# Nanobody design against a DUF503 protein

The target is a DUF503 domain-containing protein from Chloroflexota: MKVAVCRITLRLHDNRSLKGKRHVVRSLIDRLRHRFDASVAEVGDQDRLKSALIGVAVVNGGARHATDMMDRVVEYAETQLFEADIVDLERELIDLD

The starting nanobody, numbered sequentially along its chain, is: QVQLVETGGGLVQPGGSLRLSCAASGFRFRLYDMGWARQVPGKGLEWVSYIRISGKAYYQDSVKGRFTISRDNAKSTVYLQMNSLKPEDTAVYYCATAFVDAYGRIQFDSWGQGTQVTVSS

Computed backbone of the complex, before any changes:
């Protein structure tokens, strides 16, 4: 069993409130969940106005399939961001066998 | 589909310089860490340098201070400027996509076909 994980670091442009940040972050999470078989959540910087950490996990029997799906998730996420940028990605492939 | 094409290799005298280029296509280049590895005759494959999406650059000790990695996201291209070349730098140089694993180590994923660098009198 292979689990691909990624921590996506977002920088939010000109955001002035936690409410505004939550709208951007929630929208991205919802779009990723609807598009992919992926577990997606905000995992850090919840109290920061201009930064958010988004965690993503996908499970697959094959390492290449899990890696390919994570590639698609990250590339799609960038296409859905208008008021934020991806500024870092930390990725890992976990083998539980 | 990921495509990586290396250019800029060749024959150079010791102390000379070369600039390798890696043209990338088929993926969103700015979202990938990128790197260079080399196949040294008799020593196998070794990493040389990588650059994070943030622009932070990392180097193997044997090339630090002589080699400079850079990226141009607008041109989807990664470069390796190689100065003060030594015969020990003779290798096939490969461009690759990269990511950092759970142990903090760079992992190369998709590879180019390579370009030969020969440092010889």
């Amino acid at each position: 069993m292979k689990v691909a994980v990624c921590r996506i670091t977002l920088r939010l442009h000109d955001n002035r409130s936690l409410k505004g940040k939550r709208h951007v972050v929630r929208s991205l999470i919802d779009r990723l969940r609807h598009r992919f078989d992926a577990s997606v959540a905000e995992v850090g910087d919840q109290d920061r106005l201009k930064s958010a950490l988004i965690g993503v996990a996908v499970v697959n029997g094959g390492a290449r399939h899990a890696t390919d799906m994570m590639d698609r998730v990250v590339e799609y996420a960038e296409t859905q961001l208008f008021e934020a940028d991806i500024v870092d990605l930390e990725r890992e492939l976990i083998d539980l066998d | 589909q990921v495509q990586l094409v290396e250019t800029g290799g060749g024959l150079v005298q010791p102390g000379g310089s070369l600039r390798l280029s890696c043209a990338a296509s088929g993926f969103r280049f700015r979202l990938y860490d990128m790197g260079w590895a080399r196949q040294v005759p008799g020593k196998g494959l070794e990493w040389v340098s990588y650059i994070r999406i943030s622009g932070k650059a990392y180097y193997q000790d044997s090339v630090k201070g002589r080699f400079t990695i850079s990226r141009d996201n607008a041109k989807s291209t990664v470069y390796l400027q190689m100065n003060s070349l030594k015969p020990e730098d003779t290798a096939v140089y490969y461009c690759a996509t990269a990511f950092v694993d759970a142990y903090g180590r760079i992992q190369f994923d998709s590879w180019g076909q390579g370009t030969q660098v020969t440092v010889s009198s």

Every structure and outcome here comes from computation, not from measurement.

## CDR2 and CDR1 against strand and helix

The binder's I53 rests against the target's V87, D88 and L89. Can I53->V be regarded as beneficial for predicted engagement?

Result: No, it is highly detrimental, and the candidate cannot be placed reliably on the target. Valine is one carbon shorter, and this design may depend on the extra reach.

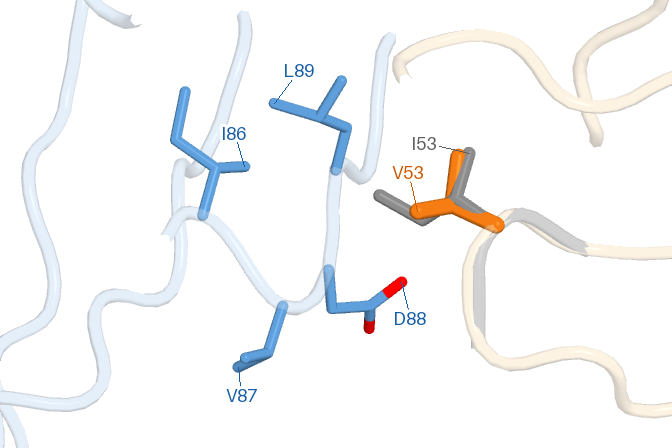
I53->V overlaid on the earlier pose near target I86–L89, with the old side chain gray, the new one orange and target residues blue. In every panel, a dashed line is a polar contact in that particular model; the text goes by what most predictions agree on, which may be fewer bonds.

At the same site, will I53->N let the binder engage the target more strongly?

Result: No, far less strongly in the prediction, with no dependable pose. A polar amide probably substitutes poorly for hydrocarbon beside the target's valine and leucine.

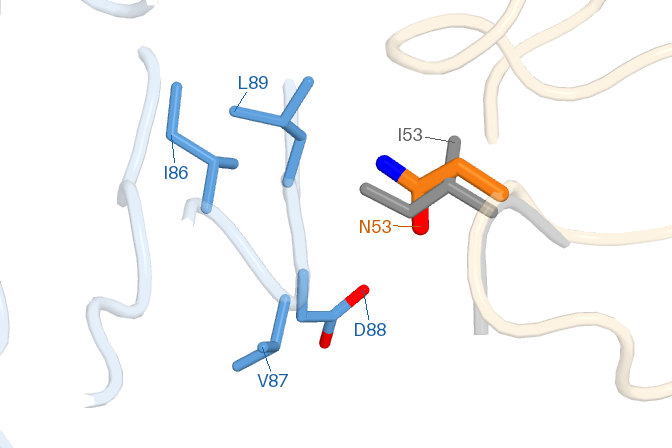
I53->N overlaid on the earlier pose near target I86–L89.

The binder's Y32 touches the target's D71 and E75 and hydrogen-bonds to E75. With Y32->N, does predicted binding drop?

Result: Yes, steeply, and the placement becomes uncertain. Asparagine can form hydrogen bonds, but likely lacks the length and surface of tyrosine.

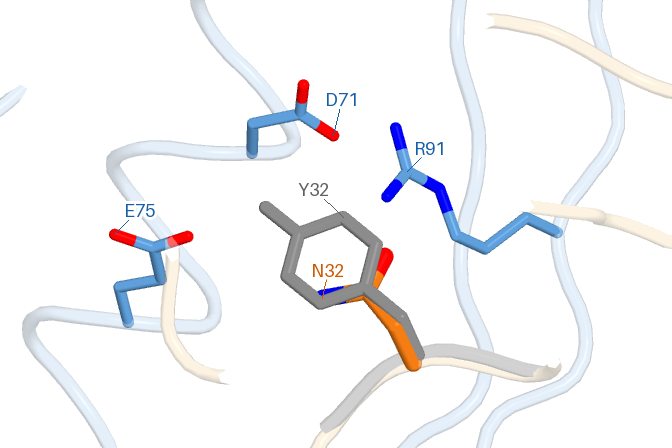
Y32->N overlaid on the earlier pose near target D71, E75 and R91.

The binder's L31 nestles among the target's V74, E75, E78 and I86. Is L31->E beneficial for modelled engagement?

Result: No, it is very detrimental, and no convincing complex emerges. The swap would put a negative charge between hydrophobic side chains and two glutamates, a likely mismatch with both.

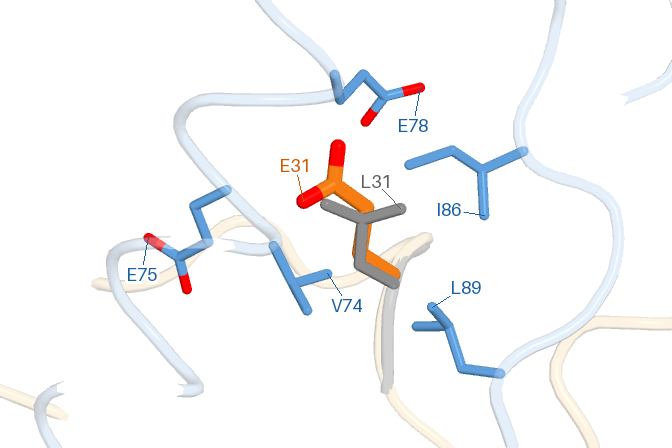
L31->E overlaid on the earlier pose near target V74, E75, E78, I86 and L89.

## Aromatic side chains and their neighbors

The binder's F99, in CDR3, lies against the target's R91. Will F99->Y strengthen engagement?

Result: Yes, it is predicted to, and this candidate becomes the running best. The ring stays on R91, while binder Y32 loosens its packing against target E75 and binder D101 nears the similarly charged target E92. These shifts do not explain the gain, though the added hydroxyl may suit the polar surroundings.

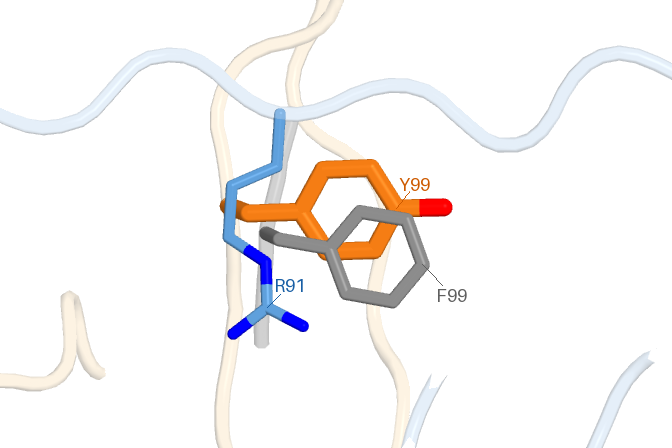
F99->Y beside target R91.

The binder's R28 touches the target's E75 and forms a salt bridge with E78. Under R28->V, does binding drop?

Result: Yes, predicted binding falls sharply, and the pose is unreliable. A purely hydrophobic side chain may be ill suited to this acidic patch.

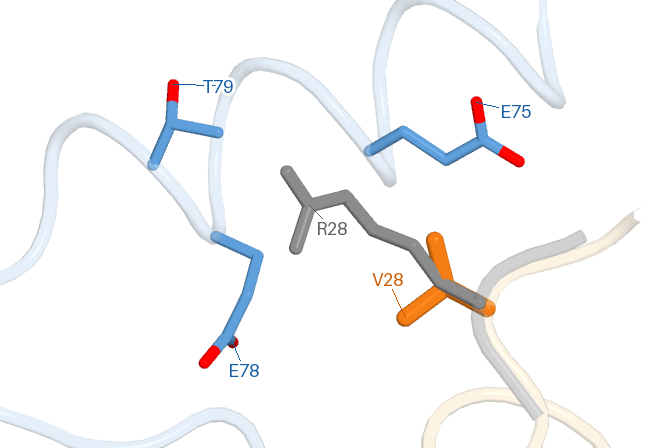
R28->V with target E75, E78 and T79.

The binder's Y32 still touches target D71 and hydrogen-bonds to E75, while its D109 forms a salt bridge with target R64. Can Y32->F + D109->L be regarded as beneficial?

Result: No, the pair is computed to be highly detrimental, leaving no trustworthy pose. Each swap removes a group that made a polar bond, so either or both could be responsible.

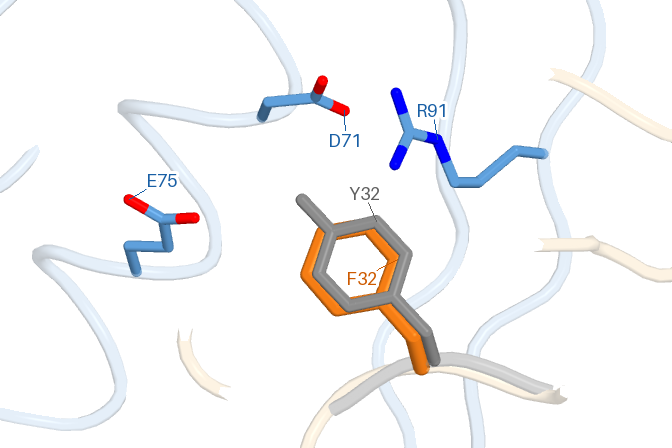
Y32->F with target D71, E75 and R91.

In the running best, binder I53 lies along the target's I86 through L89. Will I53->F make the binder engage more strongly?

Result: No, much less strongly by prediction, and its position is unresolved. Phenylalanine is hydrophobic too, but its ring may be too bulky here.

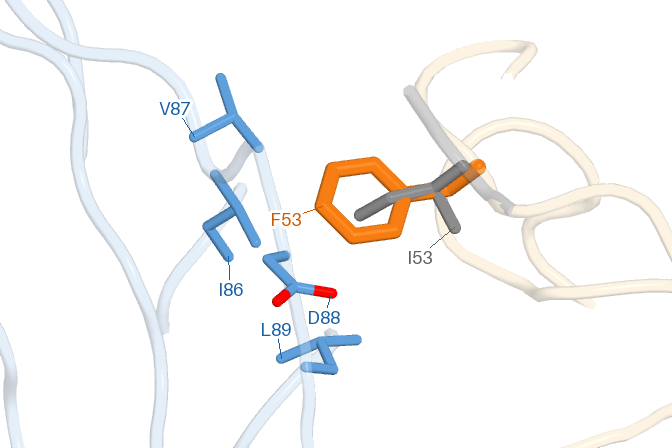
I53->F overlaid on the earlier pose near target I86–L89.

The binder's Y99 leans on the target's R91. Judge Y99->D: does predicted binding drop?

Result: Yes, heavily, with no credible placement. Aspartate might seem a natural partner for arginine, but the three residues tried here suggest that a broad ring matters more than an opposite charge.

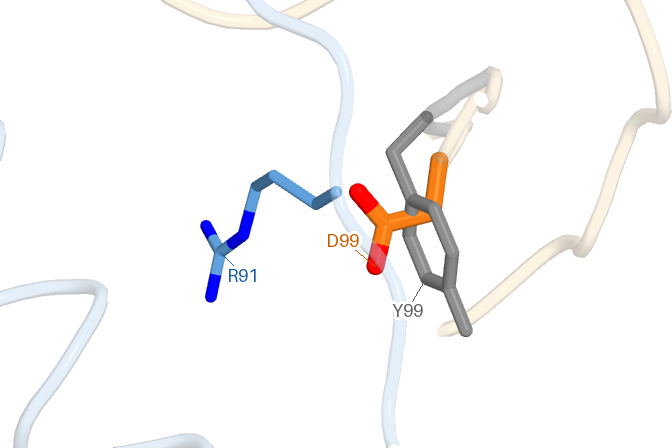
Y99->D overlaid on the earlier pose near target R91.

## CDR3 and the target's strand

The binder's V100 makes a backbone-to-backbone hydrogen bond with the target's R91. Is V100->T beneficial for engagement?

Result: Yes, the predicted benefit is large, and the candidate becomes the running best. The backbone bond persists. Binder R30 gains packing against target E78 and binder L31 reaches target L89, while binder A102 loses a backbone hydrogen bond with target E92. No direct side-chain contact explains the gain; threonine may preserve valine's strand-friendly branching while suiting water better.

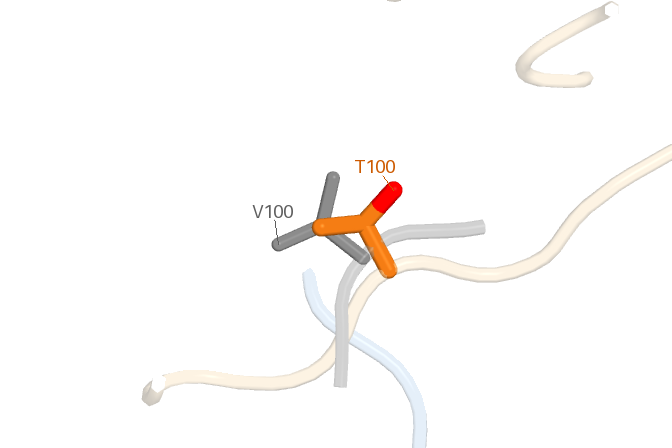
V100->T, with no target residue near enough to be drawn.

The binder's A102 only grazes the target's R7 and E90. Will A102->F give stronger engagement?

Result: No, predicted binding is about as strong, and alanine stays. The ring spreads over target V5, C6, R7, E90, R91 and E92, but covering this largely charged surface may cost as much in displaced water as it returns.

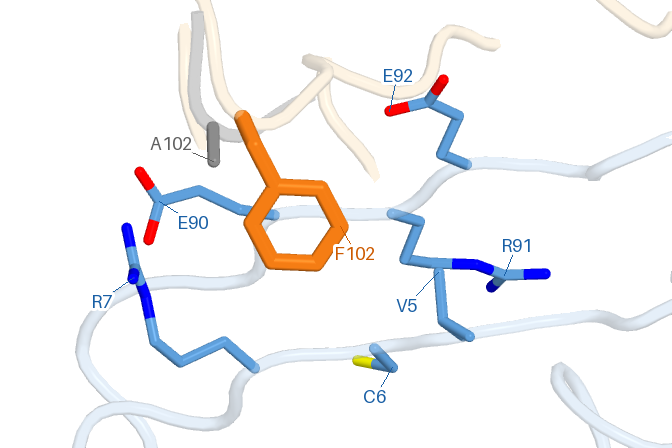
A102->F with target V5, C6, R7 and E90–E92.

The binder's Y32 contacts target D71 and E75, and its R105 forms a salt bridge with target E92. With Y32->N + R105->E, does binding drop?

Result: Yes, the predicted drop is severe, and the complex is poorly defined. Glutamate could repel E92, but Y32->N was already damaging alone, so the effect of R105->E cannot be separated.

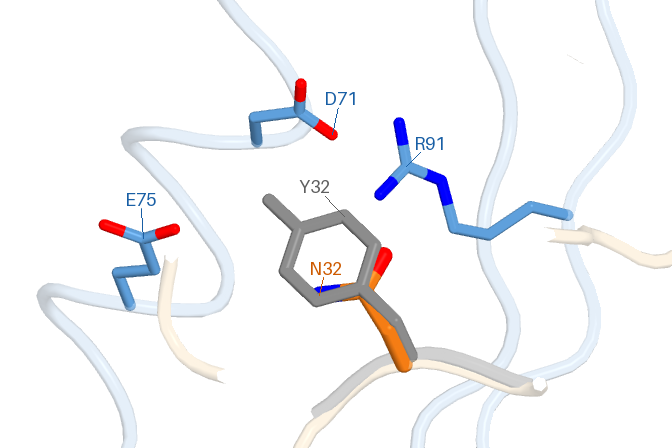
Y32->N overlaid on the earlier pose near target D71, E75 and R91.

The binder's I53 touches target V87, D88 and L89, and its D101 sits against target E92, acid beside acid. Can I53->V + D101->T be regarded as beneficial?

Result: Yes, predicted engagement improves, and the pair joins the running best. T101 keeps the E92 contact without the like charge, while V53 touches only D88. Binder L31 gains contact with target V74, binder S54 with target D88, and binder A102 makes a backbone hydrogen bond with target E90. Relief of repulsion is plausible, but D101->T is never tested alone, and I53->V, harmful earlier, now sits in a different background.

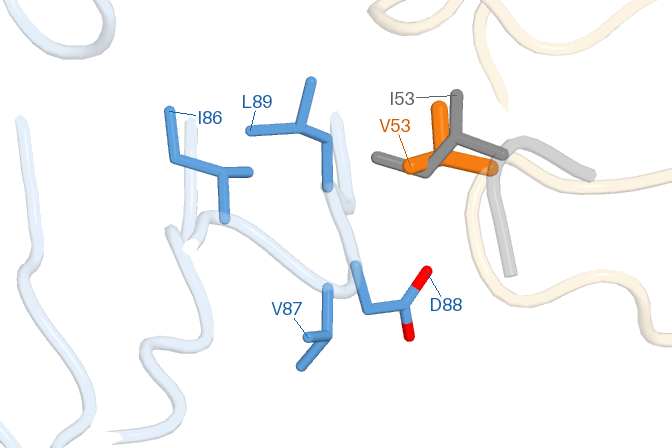
I53->V with target I86–L89.

## CDR1 on the helix, CDR3 on the strand

The binder's R28 still meets target E75 and pairs with E78. Will R28->T let the binder engage more strongly?

Result: No, about as strongly in the model, so arginine stays. Threonine just brushes E75 and gives up the salt bridge, which is thus apparently dispensable here, perhaps because binder R30 also pairs with E78. The earlier loss with valine may reflect its lack of polarity or the different background.

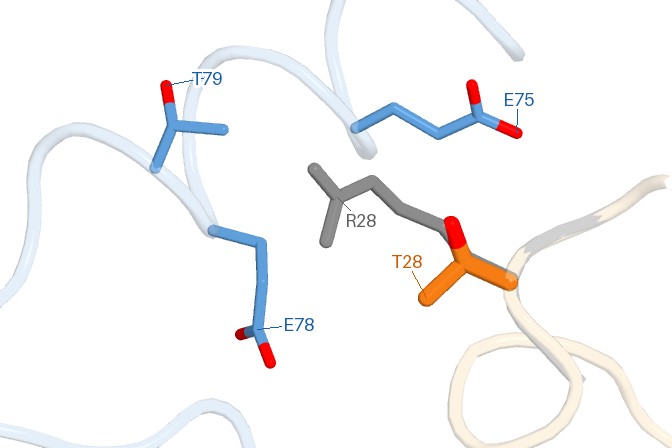
R28->T with target E75, E78 and T79.

The binder's L31 now touches target V74, E75, E78, I86 and L89. Judge L31->F: does predicted binding drop?

Result: Yes, substantially. The ring keeps these neighbors except I86. Binder Y32 switches its hydrogen bond from target E75 to D71, and binder Y99 loses its own bond to D71 and its contact with target T67. A new salt bridge from binder R52 to target E90 does not compensate. The larger side chain probably disturbs a close fit.

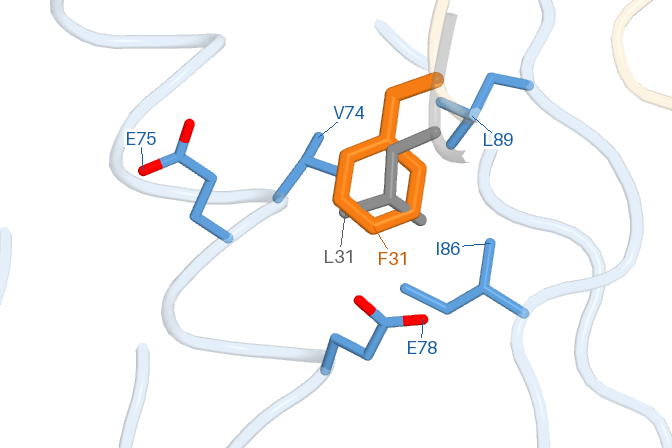
L31->F with target V74, E75, E78, I86 and L89.

The binder's T100 holds the backbone hydrogen bond with target R91. Is T100->K beneficial for engagement?

Result: No, it is predicted to be highly detrimental. The backbone bond survives and binder Y32 regains packing against target E75, but binder L31 leaves target V74, binder Y99 loses its bond to target D71, and binder R105 packs less against target E92. Long, charged lysine may support the loop's shape less well than a compact, branched residue.

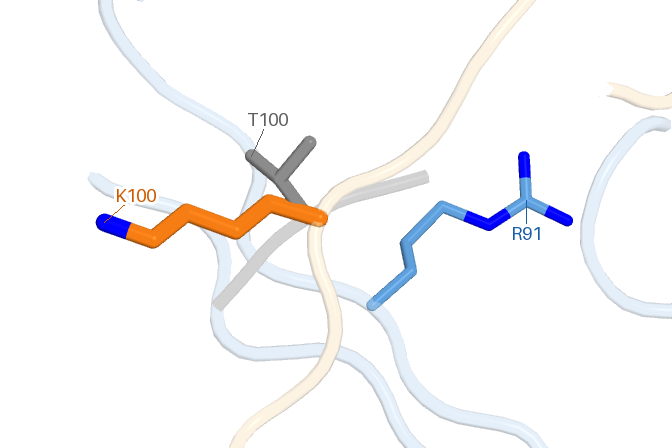
T100->K beside target R91.

## What the target wants

The best design overall carries I53->V + F99->Y + V100->T + D101->T, and its confident model is predicted to bind far better than the start: QVQLVETGGGLVQPGGSLRLSCAASGFRFRLYDMGWARQVPGKGLEWVSYIRVSGKAYYQDSVKGRFTISRDNAKSTVYLQMNSLKPEDTAVYYCATAYTTAYGRIQFDSWGQGTQVTVSS

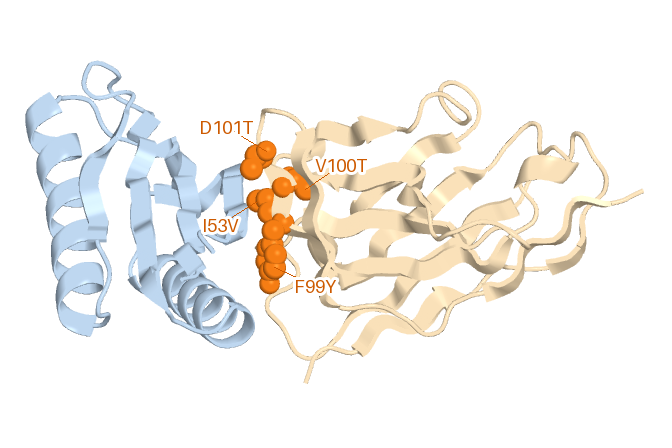
The whole final complex, with the target pale blue, the binder pale orange and the side chains changed from the start as orange spheres.

On the target's helix, the predictions favor leucine at binder position 31, between V74 and the strand's I86 and L89, and tyrosine at 32, bonding to E75. Binder position 28 accepts arginine or threonine. Position 99 wants an aromatic ring against target R91, preferably tyrosine, which in the final model also hydrogen-bonds to target D71.

Along the strand, they favor threonine at binder position 100, whose backbone pairs with target R91, and an aliphatic side chain at 53: isoleucine, or valine together with neutral T101. Salt bridges from binder R30, R52, R105 and D109 to target E78, D88, E92 and R64, respectively, complete the interface, though none is tested alone.

The predictions argue against acids at binder positions 31 and 99, phenylalanine at 31 and 53, asparagine at 32 and 53, valine at 28 and lysine at 100. Extra bulk at 102 adds contacts but no predicted gain.